Engineer: Which surface of the target, a YlbF family regulator, does this 65-residue minibinder cover?

Target: MNEIKDCIDALLAAVQNSEEYQEFMKYKALVEQDPGLMERVNAFRANNFRLQNEANRDELFRVTEQLNRESRELRSDPLVNAFLDAELALCKLMQRICKSLTEGIELDVPEL

Starting binder: MSERVREAKQMYRQMMLAYRLLAGEDFDEEAYRRFEGFVKYLAIAQLIQDGASKEELAALLRFFQ

Computed backbone of the complex, before any changes:
Amino acid sequence: MNEIKDCIDALLAAVQNSEEYQEFMKYKALVEQDPGLMERVNAFRANNFRLQNEANRDELFRVTEQLNRESRELRSDPLVNAFLDAELALCKLMQRICKSLTEGIELDVPEL
Amino acid sequence: MSERVREAKQMYRQMMLAYRLLAGEDFDEEAYRRFEGFVKYLAIAQLIQDGASKEELAALLRFFQ
Repeated sequence: MNEIKDCIDALLAAVQNSEEYQEFMKYKALVEQDPGLMERVNAFRANNFRLQNEANRDELFRVTEQLNRESRELRSDPLVNAFLDAELALCKLMQRICKSLTEGIELDVPEL
Repeated sequence: MSERVREAKQMYRQMMLAYRLLAGEDFDEEAYRRFEGFVKYLAIAQLIQDGASKEELAALLRFFQ
């Protein structure tokens, strides 16, 4: 009946047991123990979301330079760097899952 | 176009499509838009970690508009 939902639940459980997820949760907890570090991470994420909507070419180059600088400054803290690396590793696991689903059902994904 | 930019665009499209497929009849447009913002953030963060040039980052940002 809800065969797809059961499989989704099983997949979620498998992701939650993965090394990628456990490393992410470990470093997330460590960064959260220092409110100053979490505040810096959250400020960067908020700026990133805001800047995604820049409207013209000249501002896009300025935005990219700002994002690069802020990322380097943020990653200068080794704990934050490890947290963001773990976050990206978890994202790559999620990307593998999404790739398998989209290719397995043969939906068109435009090439650019 | 650089391989990094191509891969980031493909990742964005695959994740957004997978989100839609997994949501099915429970699709919520507000949740979808929040997820989209997160996926864009991750794509940008990946390019920065990989040492992408400002031209590559600008190309990705333009694609997102």

Analyst: A mostly helical one. Binder helix 1 lies along the target from Q95 to its tail at L112. Helix 2 crosses target residues F44, S71 and E87, and helix 3 covers the patch around L60 and F61. Every structure and outcome here is a computed prediction, with nothing measured in an assay. Each design is built on and compared with the best so far, called the template.

Engineer: Before I order M1→I/R6→K, is it predicted to hurt binding?

Analyst: No, it's essentially neutral in the prediction. Neither the binder's first residue nor position 6 in helix 1 keeps a steady hold on the target, before or after the swaps.

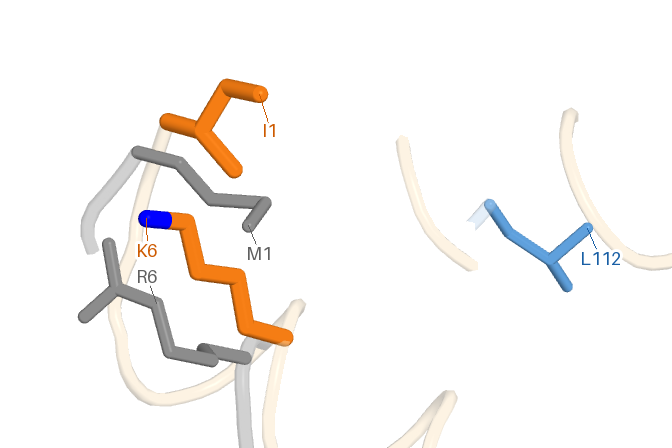
M1→I/R6→K with target L112, showing old side chains in gray, new ones in orange and target residues in blue. In every panel, a dashed line is a polar contact in that particular model; the text counts only contacts that most of the models share.

Engineer: Classify the modelled effect of Q46→N on affinity: enhancing, neutral or detrimental?

Analyst: Neutral. This helix 2 glutamine only grazes target L88 and K92, and the shorter amide does the same.

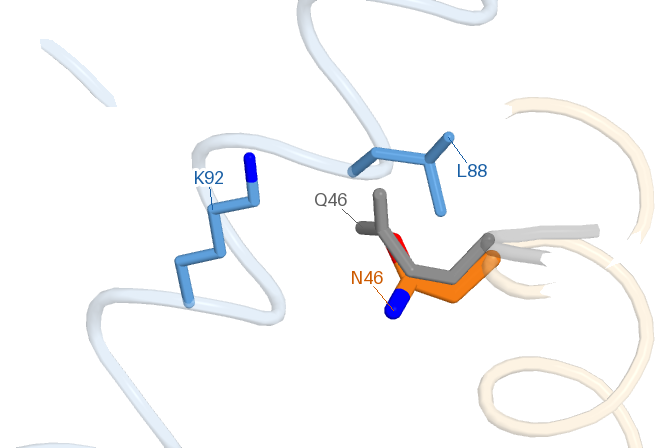
Q46→N with target L88 and K92.

Engineer: Is M1→I/Y41→K expected to bind worse?

Analyst: Yes, worse. Binder Y41, in helix 2, rests against target F44, R45, N48 and F49, and the variant cannot be placed reliably. Since M1→I is tolerated earlier, losing the broad aromatic ring is the likely cause.

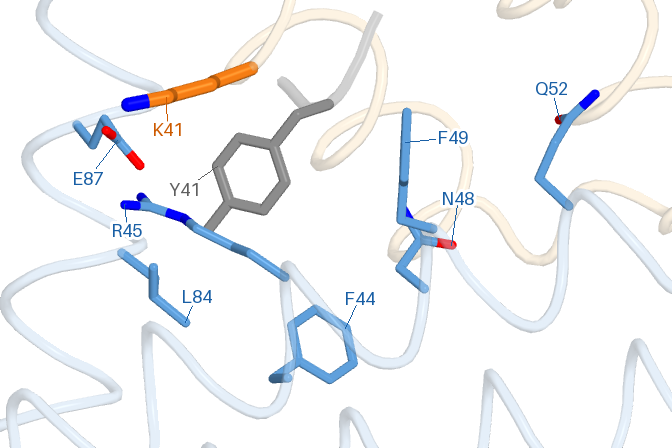
Y41→K with target F44, R45, N48 and F49.

Engineer: Would L17→M/L57→S cost any predicted binding?

Analyst: No, essentially none. In helix 1, methionine keeps leucine's contacts with target T102 and L107 and also reaches V109. In helix 3, the small serine still meets target T64. The starting binder remains the template.

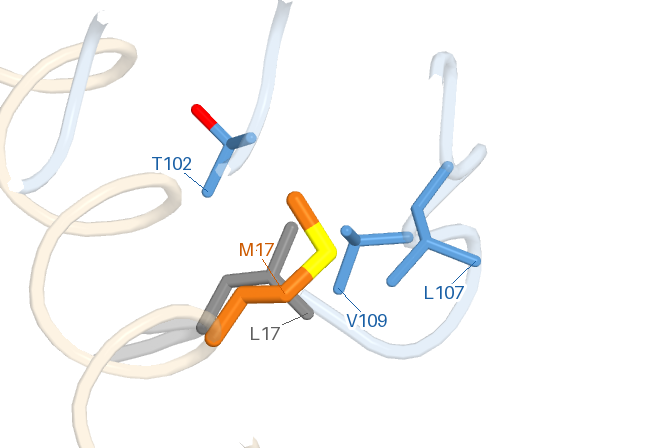
L17→M with target T102, L107 and V109.

Engineer: How would you class Y41→S/R62→K for computed affinity?

Analyst: Detrimental. No dependable bound structure emerges, so the new contacts are unknown. Lysine preserves the charge at binder position 62, while serine removes the ring lying against target F44 and its neighbours. I suspect the serine, though it isn't tested alone.

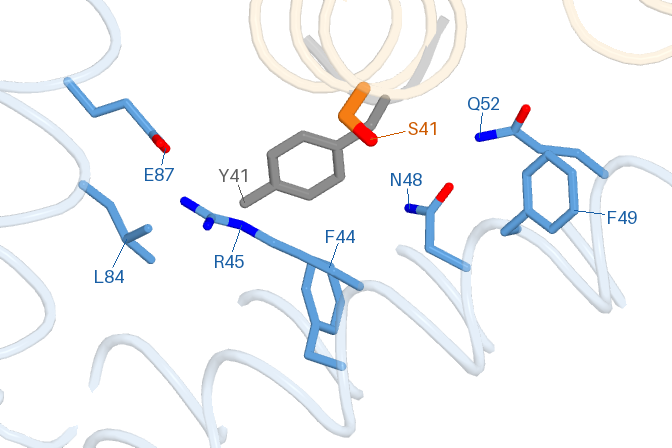
Y41→S with target F44, R45, N48 and F49.

Engineer: Does the prediction have R62→V binding worse?

Analyst: No, about equally. In helix 3, arginine leans on target L60 but sits near the positive R57. Valine hardly reaches either, so relief from repulsion may offset the lost packing.

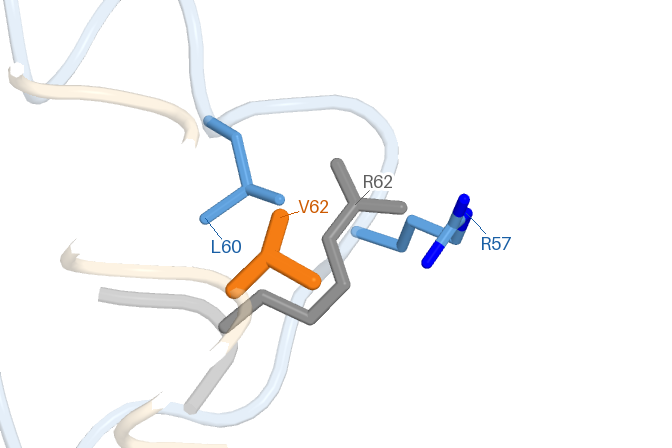
R62→V with target R57 and L60.

Engineer: Before L42→Q goes on the order sheet, does it hurt modelled binding?

Analyst: No, it's predicted to help greatly, and this design becomes the template. Leucine in helix 2 lies against target E87 and C91. Glutamine keeps the C91 contact and hydrogen-bonds to E87, plausibly giving that acidic residue a polar partner that leucine cannot be. Nearby, binder F38 gains target C91, and binder Q46 meets target K92 and hydrogen-bonds to Q95, although binder Q49 loses its bond to target D85.

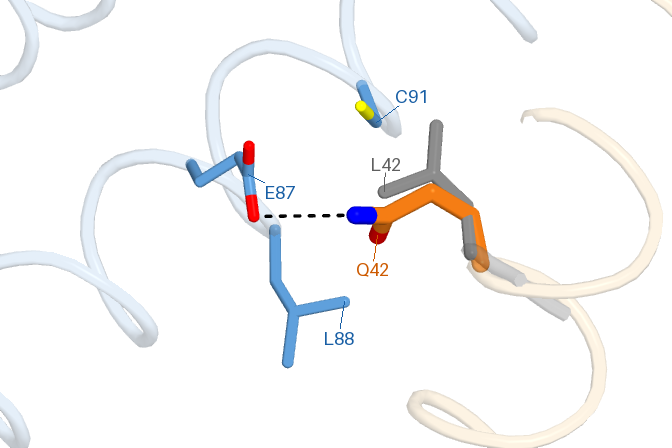
L42→Q with target E87, L88 and C91.

Engineer: Is L17→V/F38→P enhancing, neutral or detrimental?

Analyst: Strongly detrimental to predicted affinity. In the template, binder L17 touches target T102 and L107, and binder F38 touches E87 and C91. The variant has no trustworthy placement. Proline may disrupt helix 2 as well as removing a ring, but the shorter valine could share the blame.

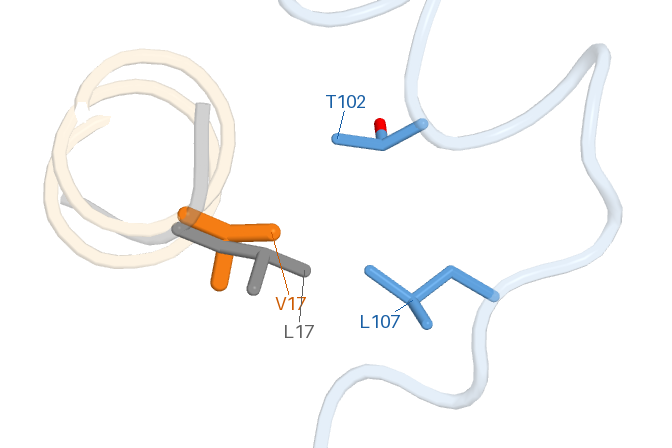
L17→V with target T102 and L107.

Engineer: Should I expect Q46→E/L61→F to bind worse?

Analyst: Yes, the prediction is worse. Glutamate trades the hydrogen bond to target Q95 for a salt bridge with K92. Phenylalanine in helix 3 keeps leucine's contacts with target Q52, L60 and V63 and adds T64 and L67. These apparent gains don't explain the decline.

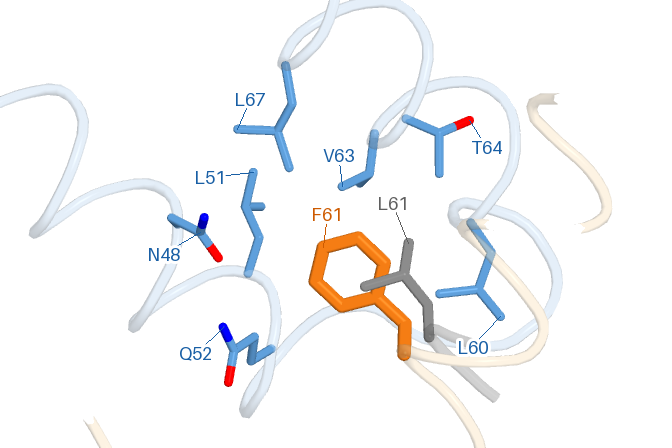
L61→F with target Q52, L60, V63, T64 and L67.

Engineer: If I order Q49→E, does predicted binding suffer?

Analyst: No, it's essentially unchanged. This helix 2 position keeps touching target L88 and gains a salt bridge with R75, but its new negative charge is also near target D85. Attraction and repulsion may cancel.

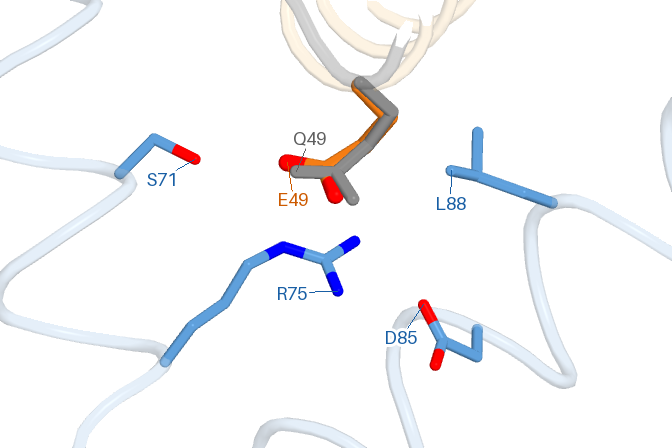
Q49→E with target R75, D85 and L88.

Engineer: Classify the computed effect of Q10→G/L21→Y.

Analyst: Detrimental. In helix 1, Q10 brushes target E103, and L21 brushes I105 and L107. Neither replacement holds a lasting contact. Glycine may loosen the helix, or tyrosine may fit poorly beside that aliphatic patch, and this design can't separate the two.

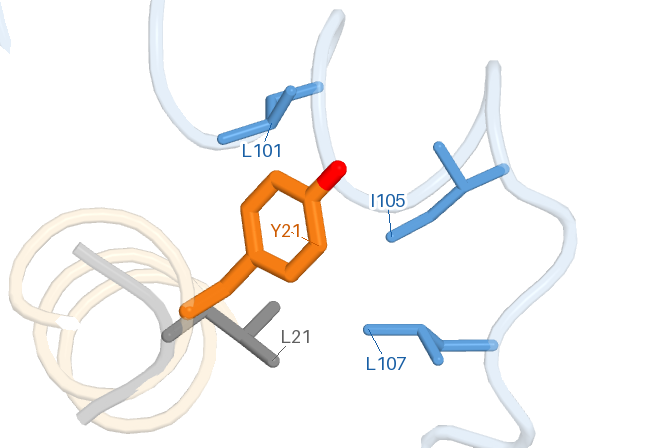
L21→Y with target L101, I105 and L107.

Engineer: Is Q42→K predicted to bind worse?

Analyst: Yes, far worse. Lysine still meets target C91 and replaces the hydrogen bond to E87 with a salt bridge. However, binder Q46 loses target K92 and Q95, and binder L61 loses Q52. My inference is that the long, charged side chain unsettles the surrounding fit by more than the charge pair repays.

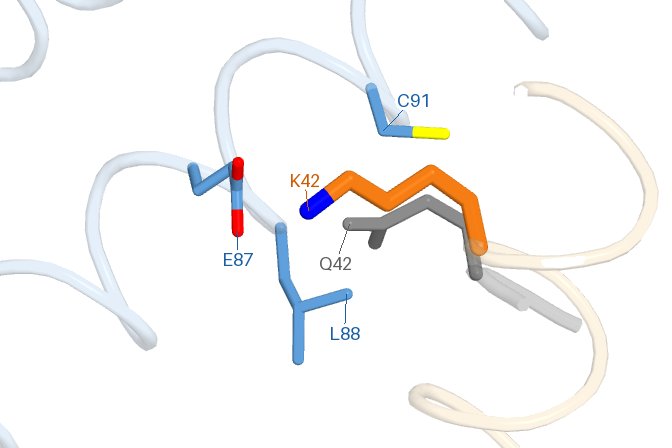
Q42→K with target E87, L88 and C91.

Engineer: Before I order Q46→E alone, does it hurt?

Analyst: No, it's predicted to be neutral. Glutamate keeps the contact with target K92 and the hydrogen bond to Q95, and adds L88. That points to L61→F, alone or in combination, as the trouble in Q46→E/L61→F.

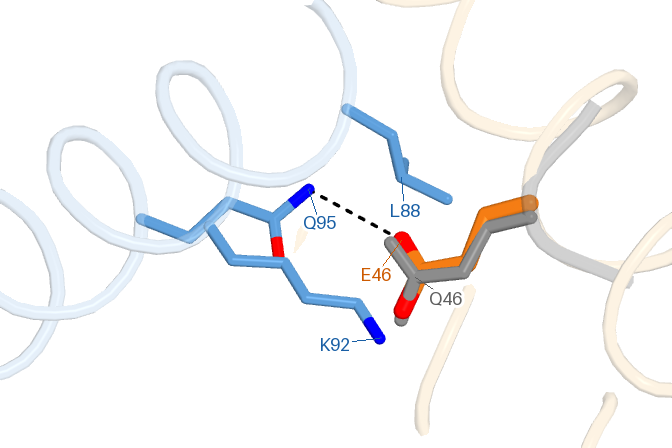
Q46→E with target L88, K92 and Q95.

Engineer: Which class does Q42→I fall into for modelled affinity?

Analyst: Detrimental. Isoleucine sits against target E87, L88 and C91, but its side chain cannot hydrogen-bond to E87, and binder Q46 slips off target K92. With leucine, isoleucine and lysine all below glutamine, this site seems to prefer an uncharged hydrogen-bond donor.

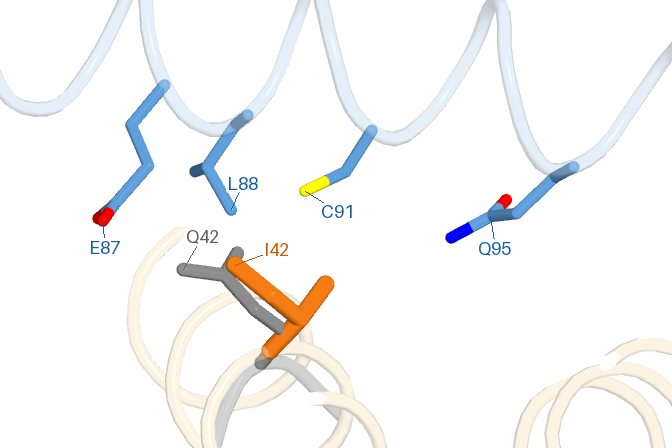
Q42→I with target E87, L88, C91 and Q95.

Engineer: Is the A43→L variant expected to bind worse?

Analyst: No, better, and it becomes the template, keeping Q42. Alanine in helix 2 has no stable target contact, and leucine only skims target Q95, so the contacts explain little. The larger side chain might improve packing within the binder.

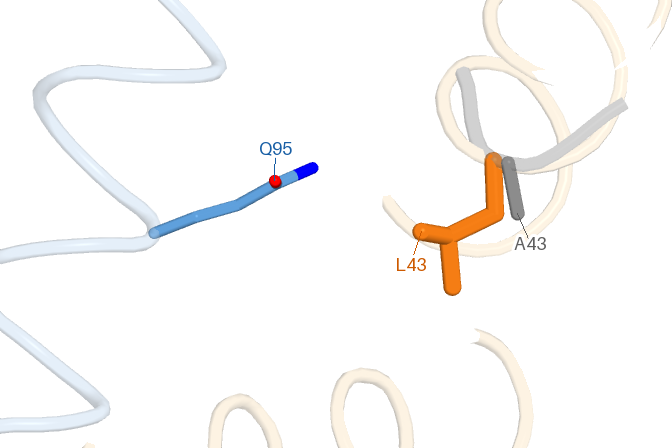
A43→L with target Q95.

Engineer: Would ordering L22→F set predicted binding back?

Analyst: Yes, it suffers. Leucine in helix 1 nestles against target I8 and L101, whereas phenylalanine retains only L101. Binder R13 also loses its hydrogen bond to the backbone of target P110. The rigid ring may be a poor shape for this spot.

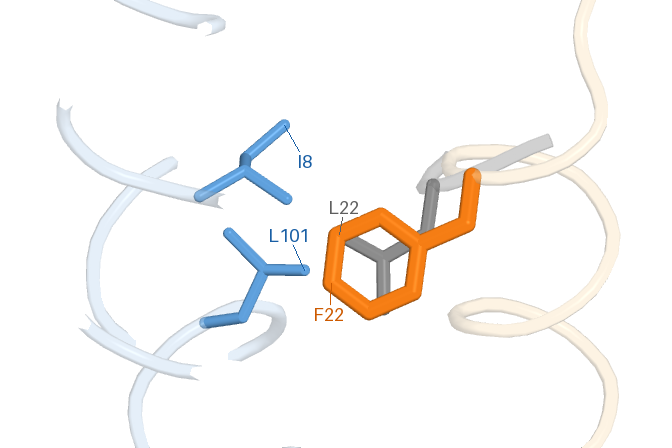
L22→F with target I8 and L101.

Engineer: Is F63→Y computed to be enhancing, neutral or detrimental?

Analyst: Neutral. Phenylalanine in helix 3 touches target L112, while tyrosine makes no persistent contact. That hold on the target's last residue appears dispensable.

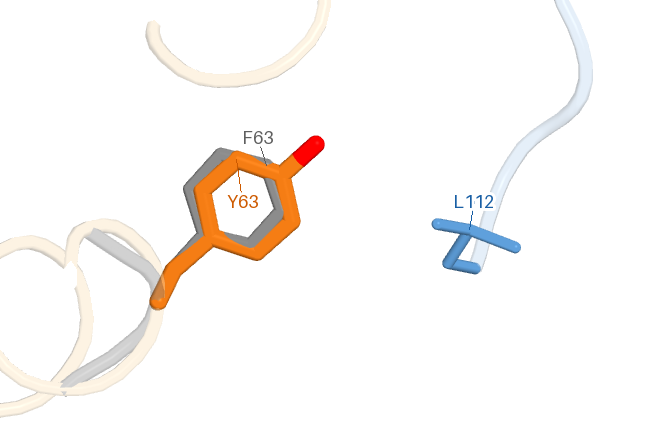
F63→Y with target L112.

Engineer: Is F38→W/A45→Q going to bind worse in the prediction?

Analyst: No, better, and both helix 2 swaps join the template. Where phenylalanine meets target C91, tryptophan spreads over E87, C91 and M94 and hydrogen-bonds to E87. Alanine scarcely reaches target L88, whereas glutamine lies against F44 and hydrogen-bonds to S71. Binder Q14 loses target K99, but binder M15 gains M94. Both swaps add surface and a polar link, so neither can take sole credit.

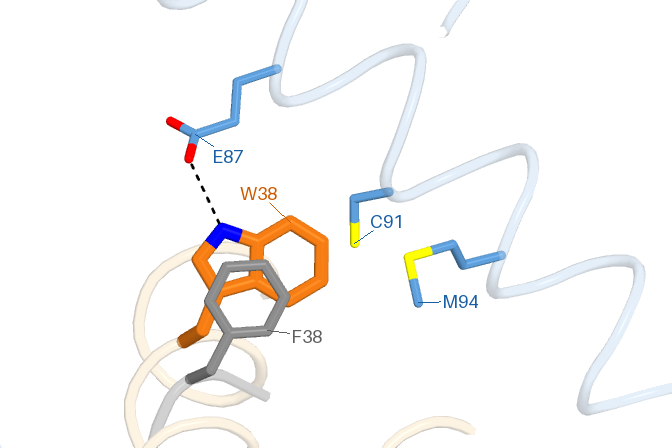
F38→W with target E87, C91 and M94.

Engineer: Before I add F64→W to the order, is it expected to hurt binding?

Analyst: No, it's essentially neutral, and the template stands. Either ring, at the end of helix 3, makes only glancing contact with target Q52, so the extra bulk seems to go unused.

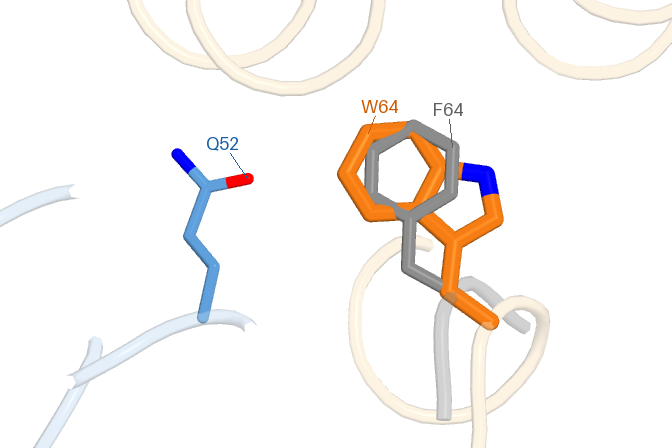
F64→W with target Q52.

Engineer: Which design ranks best overall?

Analyst: The one carrying F38→W/L42→Q/A43→L/A45→Q: MSERVREAKQMYRQMMLAYRLLAGEDFDEEAYRRFEGWVKYQLIQQLIQDGASKEELAALLRFFQ

It is predicted to bind far better than the starting binder, and its interface is modelled with confidence. All four swaps lie in helix 2.

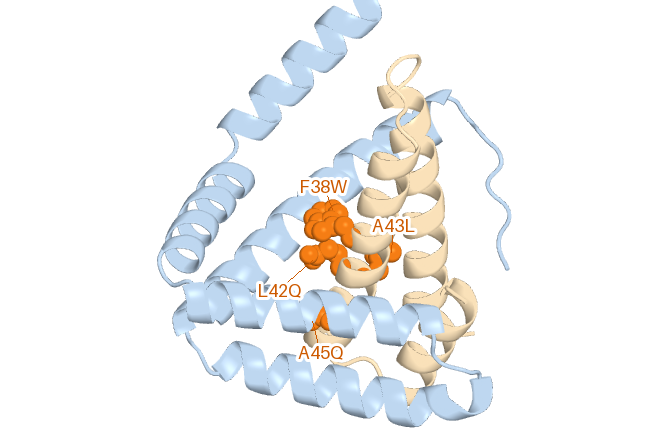
The final complex, with the target in pale blue, the binder in pale orange and the side chains of F38→W/L42→Q/A43→L/A45→Q as orange spheres.

Engineer: So what does this target want from a binder?

Analyst: The predictions favor a helix 2 that combines close packing with uncharged hydrogen-bonding groups. The clearest case is glutamine at binder position 42, facing target E87 and C91. They also favor leucine at 43, for unclear reasons, and tryptophan at 38 together with glutamine at 45, bonding to target E87 and S71 respectively. Tyrosine at 41 looks worth keeping against target F44, R45 and N48.

On the flanking helices, they favor leucine at binder position 22, against target I8 and L101, and probably at 61, against target L60 and V63. Binder positions 46, 49, 62, 63 and 64 tolerate the single swaps tried.

The predictions argue against lysine or a hydrophobic side chain like leucine or isoleucine at 42, and against phenylalanine at 22. Less firmly, because the evidence comes from paired swaps, they disfavor losing the ring at 41, phenylalanine at 61, proline at 38 with valine at 17, and glycine at 10 with tyrosine at 21.